Client: The target is a DUF4065 domain-containing protein from Campylobacterales.

Target sequence: MEILSIVAYFVKNSKIQLTKGRLNKLVYLADWKFSLDYNKQISKINWKFNHYGPYVDDIENSIVNDSLNRFEIVADTTYFGSQKYIIKMKQDLNFSLPNNEEKRVLDLIIELTDELNWTDFINLVYSTYPIKVTSRGDIMDLVKLSKEYKNTKR

Starting minibinder: NKYFEKLIEVQAEMIKEMYEFALEITGGDELPAKAAAYNAEMSLEEIFEKIKKEKGGKINEKELKEAIKESKEILEGFKALYAAFA

Structure prediction before any mutation:
């Protein structure tokens, strides 16, 4: 599934406003869950454990380079003065639909996370096996790690 | 309201404390320290935003103490989380 189609699905179906940071973690969770259930990712993202947690520039770069300009990045300021960036959809146009398996996982991630406060959301992300076993700065091969995880639990 | 302003002041110090803690455990690496402080900030902001939305930013001393306690629990939780991944 193409990155912008995944982003569109989350932005369209989530009940909350989504920041760039939250979107990175939502797509990560979906790719991790899909790897556990189906031995492949929904996206083709090469996930990295960096200083922001599971984070890649691919999502922002895809939005910025969208020739149809279907998304908007809205700058906002937290009360304590930090910058955050809200991702909004301007046009619901020419996105691919998820298949049944992809839809199941995307819907599950939305259901699990939309009601979580920030603390519980971050704890959920950091509780996942790839984060637990990967050194900060390294790539997380989610398909490989899903096989490891299932072998240690069986 | 004076109590609400005090909460914000205490939360600002907690964000600084999270930054300094993360900086120490990463050996002086500012990028993970800034990221850790940002996550604490997001969680602490949710507490005062709830007070602002539900109570108009007007709290008494008991409510201030409860909010500080909740904020401290969040701070200590993030410290433990980031120490585990140092």
């Amino acid at each position: 599934m193409e990155i912008l189609s995944i982003v569109a699905y989350f932005v369209k179906n989530s009940k909350i406003q989504l920041t760039k940071g939250r979107l990175n973690k939502l797509v990560y969770l979906a790719d991790w869950k899909f790897s556990l259930d189906y031995n492949k990712q929904i996206s083709k993202i090469n996930w990295k454990f960096n200083h922001y947690g599971p984070y890649v520039d691919d999502i922002e770069n895809s939005i910025v380079n969208d020739s149809l300009n279907r998304f908007e990045i809205v700058a906002d300021t937290t009360y304590f003065g930090s910058q955050k960036y809200i991702i909004k959809m301007k046009q619901d146009l020419n996105f691919s639909l998820p298949n049944n398996e992809e839809k199941r996982v995307l819907d599950l991630i939305i259901e699990l996370t939309d009601e979580l406060n920030w603390t519980d959301f971050i704890n959920l992300v950091y509780s996942t096996y790839p984060i637990k076993v990967t050194s900060r700065g390294d790539i997380m091969d989610l398909v490989k790690l899903s096989k490891e995880y299932k072998n240690t639990k069986r | 309201n004076k109590y609400f302003e005090k909460l914000i002041e205490v939360q600002a110090e907690m964000i600084k404390e999270m930054y300094e803690f993360a900086l120490e455990i990463t050996g002086g690496d500012e990028l993970p320290a800034k990221a850790a402080a940002y996550n604490a900030e997001m969680s602490l902001e949710e507490i005062f935003e709830k007070i602002k939305k539900e109570k108009g930013g007007k709290i008494n001393e008991k409510e201030l103490k409860e909010a500080i306690k909740e904020s401290k629990e969040i701070l200590e939780g993030f410290k433990a989380l980031y120490a585990a991944f140092a």

Consultant: Every structure and binding effect discussed here is a computational prediction, not a measurement.

Client: Estimate whether S43T in the binder improves, impairs or maintains binding.

Consultant: It likely impairs it, by a large predicted margin. S43, on binder helix 2, hydrogen-bonds to both the side chain and backbone of target T119, whereas the mutant has no reliable bound pose. Threonine keeps the hydroxyl, so its extra methyl may not fit. The starting design remains the template, the best so far.

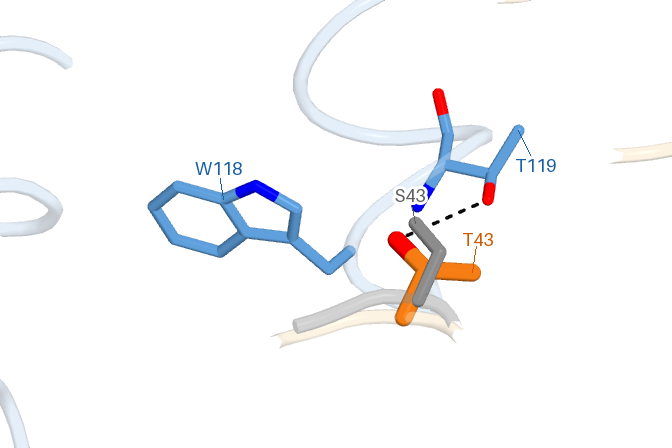
S43T beside target W118 and T119, with the old side chain gray, the new one orange and target residues blue. These views use one predicted model apiece and draw its polar contacts as dashes; the description keeps to bonds found in a majority of the models.

Client: Could I74N give the binder a tighter hold?

Consultant: No, the predicted hold stays similar, so the template keeps I74. Either residue at this helix 3 position only grazes target T119, which may explain the tolerance. Contacts shift elsewhere, including loss of binder S43's bond to the T119 backbone, with little net effect.

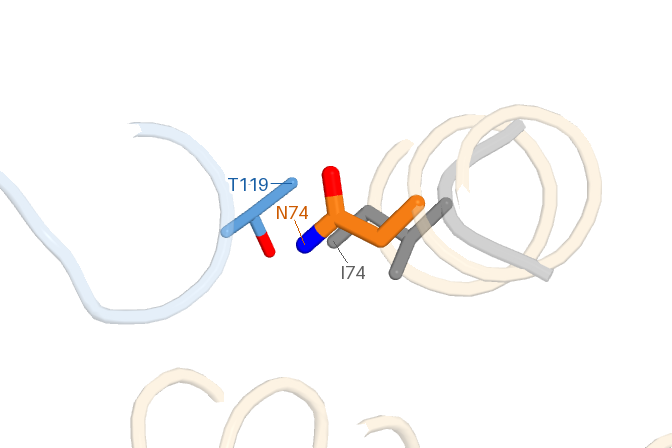
I74N near target T119.

Client: What would you anticipate from E45K?

Consultant: A steep decline in predicted binding. E45, on binder helix 2, rests against target T78 and hydrogen-bonds to the backbone of Y79. With lysine, no dependable complex emerges. Lysine reverses the charge and cannot accept a hydrogen bond, and either could matter.

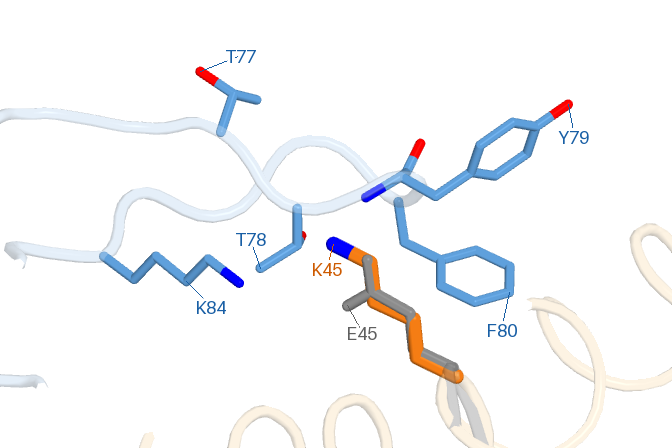
E45K laid onto the template's pose, near target T78, Y79, F80 and K84.

Client: Tell me whether E41Y binds better or worse than the template.

Consultant: Far worse, as modelled. E41, also on helix 2, hydrogen-bonds to target T78 and S82 and lies against F80. The mutant cannot be placed with confidence. A carboxylate suits those two target hydroxyls, and tyrosine probably cannot reproduce the arrangement.

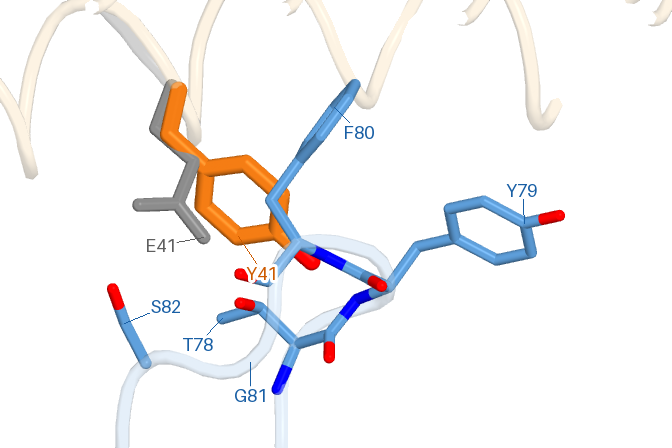
E41Y overlaid on the template's pose, beside target T78, F80 and S82.

Client: Rate E41F as positive, negative or null for affinity.

Consultant: Strongly negative, by prediction, and again the pose is uncertain. Phenylalanine's side chain can make none of the glutamate's hydrogen bonds. Having target F80 nearby is apparently not enough to favor a ring here.

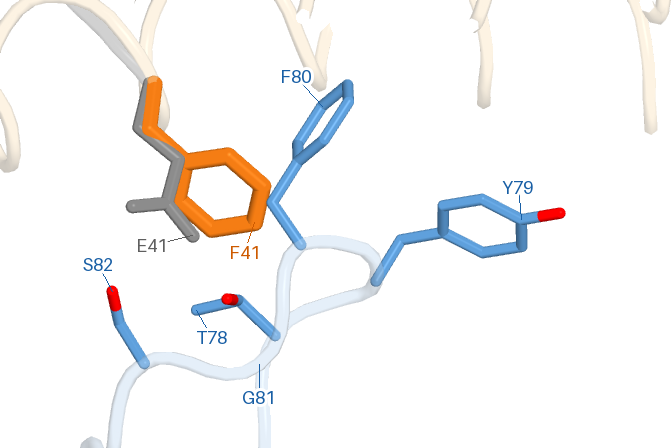
E41F overlaid on the template's pose, with target T78 through S82.

Client: Does E46H improve, impair or maintain binding?

Consultant: It is expected to impair it. Binder E46, on helix 2, contacts target N117 and W118 and hydrogen-bonds to the W118 backbone. Histidine leaves the binding mode unresolved. An acid may be the better partner for exposed backbone NH groups where that target helix begins.

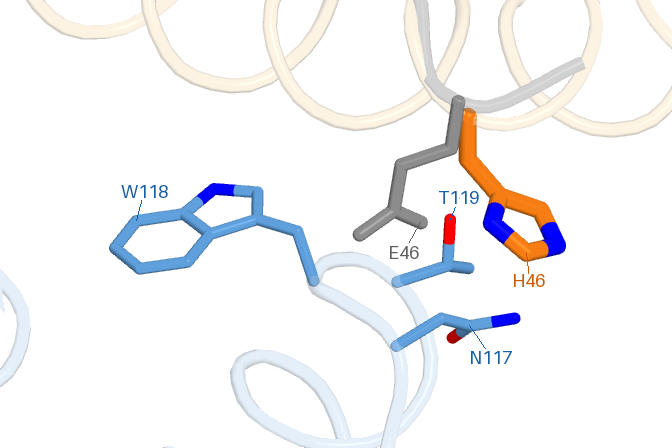
E46H with target N117, W118 and T119.

Client: Could A35M tighten the binder's grip?

Consultant: No, the computed grip is about the same. A35, on helix 2, touches target Y52, and methionine reaches H51 as well. There seems to be room for a longer side chain but little reward for it. The starting design is still the template.

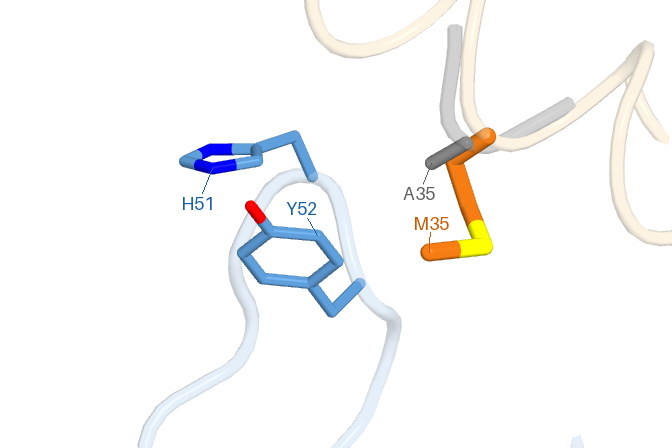
A35M beside target H51 and Y52.

Client: If you tried E45D, what would you expect?

Consultant: A predicted improvement, and this mutant becomes the template. Aspartate keeps the contact with target T78 and the bond to the Y79 backbone, while adding contact with F80 and a salt bridge to K84. Binder Y38 and E41 gain hydrogen bonds to the backbones of target Q83 and S82, respectively, although binder I8 loses touch with F80. The shorter acid may let helix 2 settle more snugly.

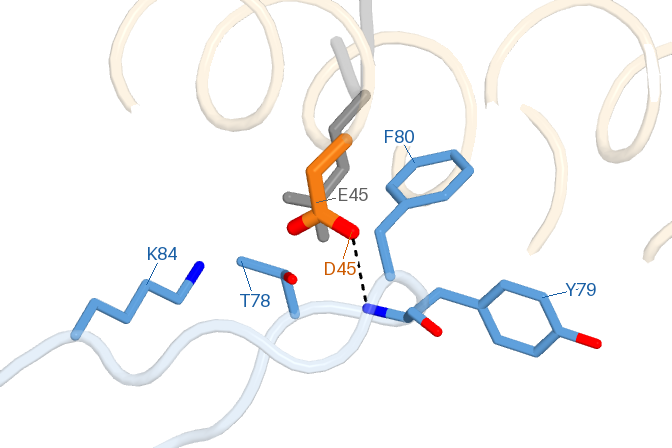
E45D among target T78, Y79, F80 and K84.

Client: Does F85Q leave binding better or worse than that template?

Consultant: Far better, by prediction, so it is carried forward with E45D. F85, at the end of binder helix 3, contacts target F49, Y126, I131 and K132. Glutamine keeps only F49 and Y126, while binder E41 gains packing against target T78. These contacts do not readily explain so large a gain, though a flexible polar residue may fit this spot more easily than a rigid ring.

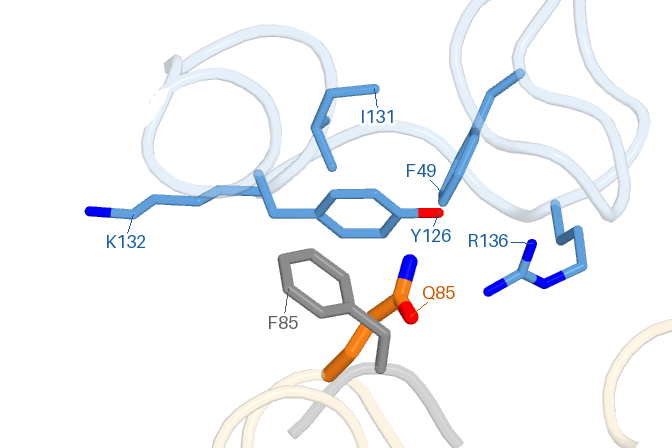
F85Q with target F49, Y126, I131, K132 and R136.

Client: Is D45L positive, negative or null for affinity?

Consultant: Negative, the prediction suggests. Leucine still lies against target T78 and F80 but loses the bond to the Y79 backbone. The bonds from binder Y38 and E41 to the target backbone go too. Packing alone appears insufficient to replace aspartate, which stays.

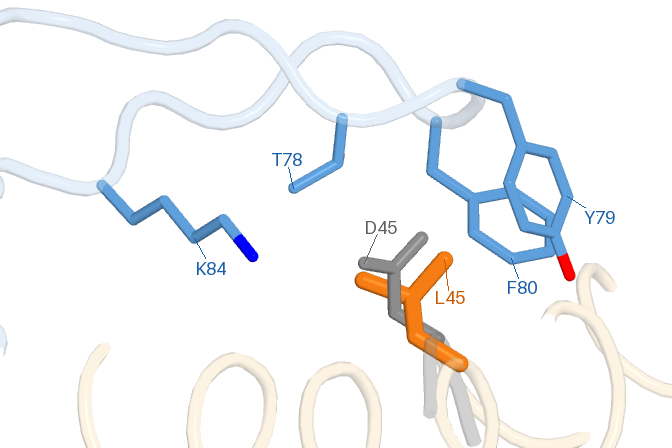
D45L near target T78, Y79, F80 and K84.

Client: Estimate the effect of S43L on binding.

Consultant: It likely impairs it severely, with no trustworthy pose predicted. Leucine removes the hydroxyl that bonds to target T119 and adds bulk where even threonine seems too large.

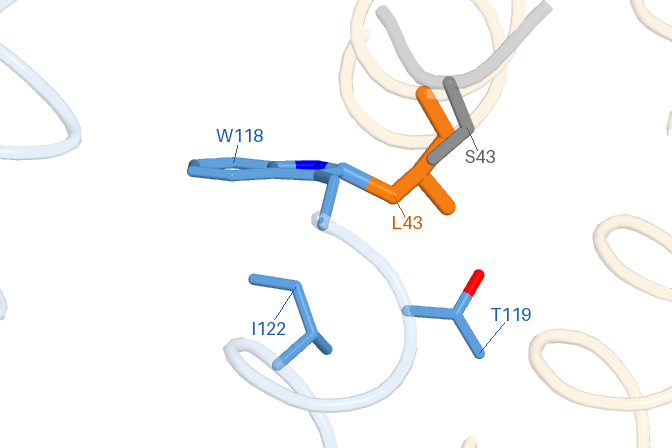
S43L beside target W118, T119 and I122.

Client: Could L81A give a tighter hold?

Consultant: No, the modelled hold is much looser. L81, on binder helix 3, leans on target Y126, while alanine makes no consistent contact with the target. A methyl is probably too short to cover that aromatic surface.

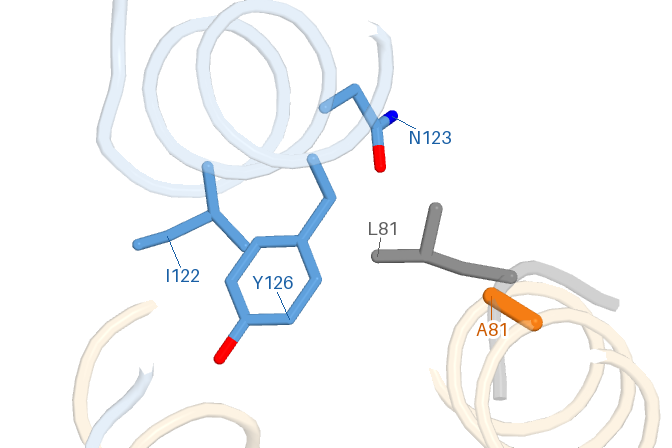
L81A with target I122, N123 and Y126.

Client: What outcome would you anticipate for E41M?

Consultant: A large computed decline. Methionine fits against target T78, F80 and S82 but loses the hydrogen bonds to T78 and S82. Binder L44 gains contact with F80, while binder A12 loses it and M42 parts from T78. Together with the aromatic mutants, this suggests that position 41 depends on glutamate's hydrogen bonding.

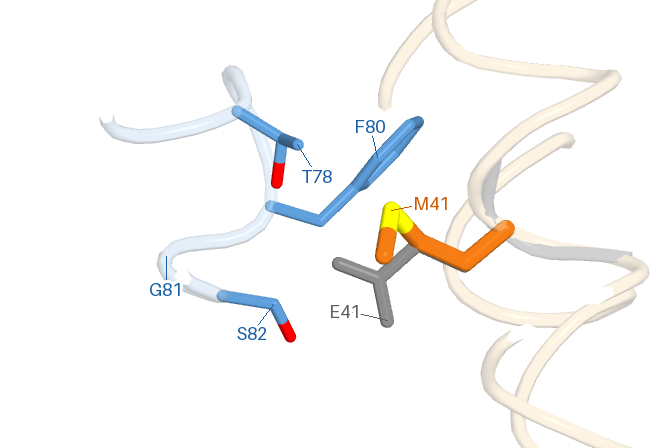
E41M beside target T78, F80, G81 and S82.

Client: Tell me whether P32V leaves binding better or worse.

Consultant: Better, as predicted, and the change joins the template. P32, early in binder helix 2, touches target H51. Valine keeps that contact and also reaches target R136. The added packing may account for the gain, though replacing proline could also relax the local backbone.

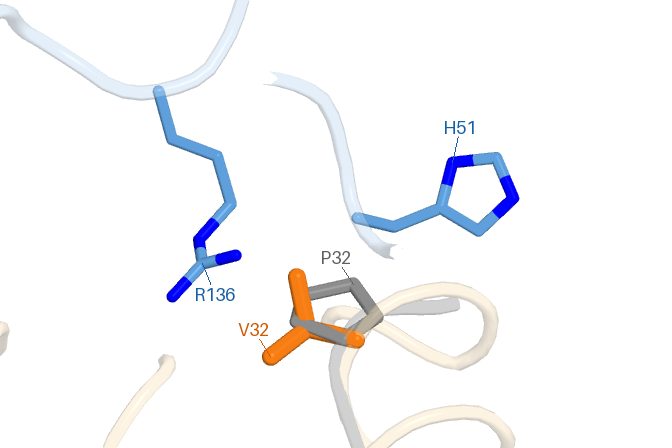
P32V with target H51 and R136.

Client: How would you rate A35N for affinity?

Consultant: Null is the prediction, so A35 stays. In this template alanine already contacts target H51 and Y52, and asparagine does the same. As with methionine, the position seems to accept a larger residue without profiting from it.

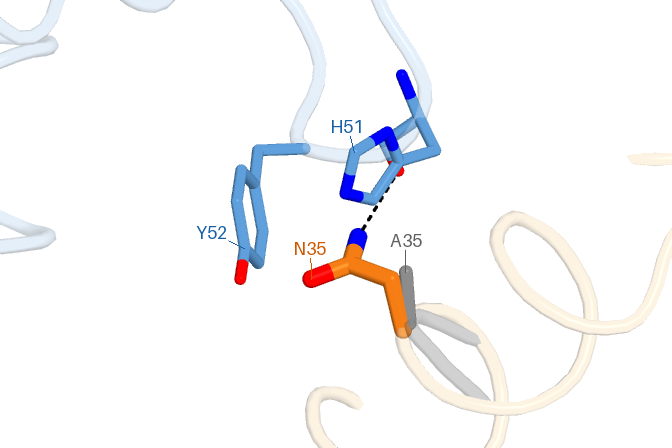
A35N beside target H51 and Y52.

Client: Would L31E improve, impair or maintain binding?

Consultant: It is expected to maintain it, and the template keeps L31. Both residues at this helix 2 position touch target H51, so glutamate's methylene groups may stand in adequately for leucine.

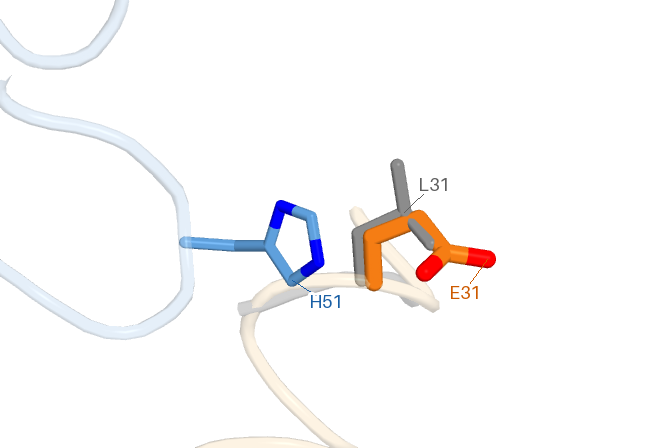
L31E next to target H51.

Client: Could S43M strengthen the hold on the target?

Consultant: No, a far weaker hold is predicted. Methionine contacts target W118 and I122 but gives up the hydrogen bonds to T119. Binder N39 also loses contact with target I122, and binder D45 with target F80. As with threonine and leucine, the likely trouble is a larger residue in a close, polar fit.

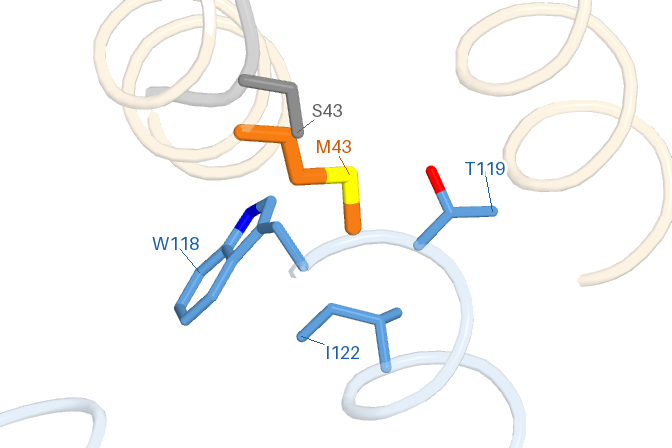
S43M among target W118, T119 and I122.

Client: Which design ranks best overall?

Consultant: The one carrying E45D+F85Q+P32V. It has a confidently modelled interface and is predicted to bind far better than the start.

Its sequence: NKYFEKLIEVQAEMIKEMYEFALEITGGDELVAKAAAYNAEMSLDEIFEKIKKEKGGKINEKELKEAIKESKEILEGFKALYAAQA

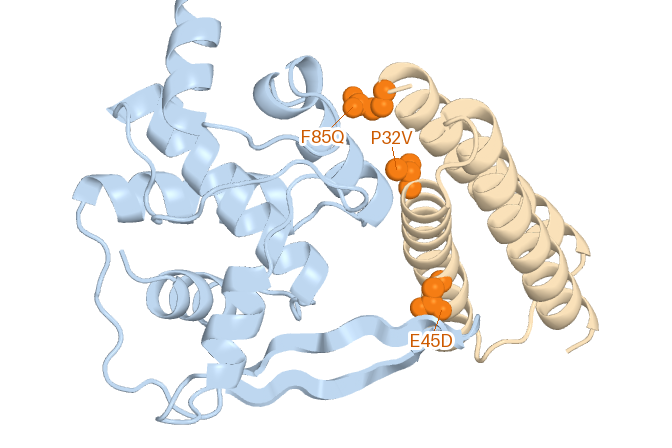
The final complex, with the target pale blue, the binder pale orange and the side chains changed by E45D+F85Q+P32V as orange spheres.

Client: What does this target want from a binder?

Consultant: The predictions favor closely fitted polar side chains on binder helix 2: glutamate at 41 for target T78 and S82, serine at 43 for T119, aspartate at 45 for the Y79 backbone, and glutamate at 46 for the W118 backbone. The salt bridge to target K84 is absent from the final model, so aspartate's advantage may owe more to length and hydrogen bonding.

Around that core, they favor leucine at binder position 81 against target Y126, glutamine over phenylalanine at 85, and valine over proline at 32. Binder helix 1 covers target Y79 and F80, and binder Y38, N39, M42, F48 and F78 add further contacts, but no mutant tests these directly. Binder positions 31, 35 and 74 tolerate the changes tried without gaining from them.

The predictions argue against enlarging binder S43, putting aromatic or hydrophobic residues at 41, using lysine or leucine at 45 or histidine at 46, and trimming L81 to alanine. Above all, they disfavor trading the central hydrogen bonds for nonpolar bulk.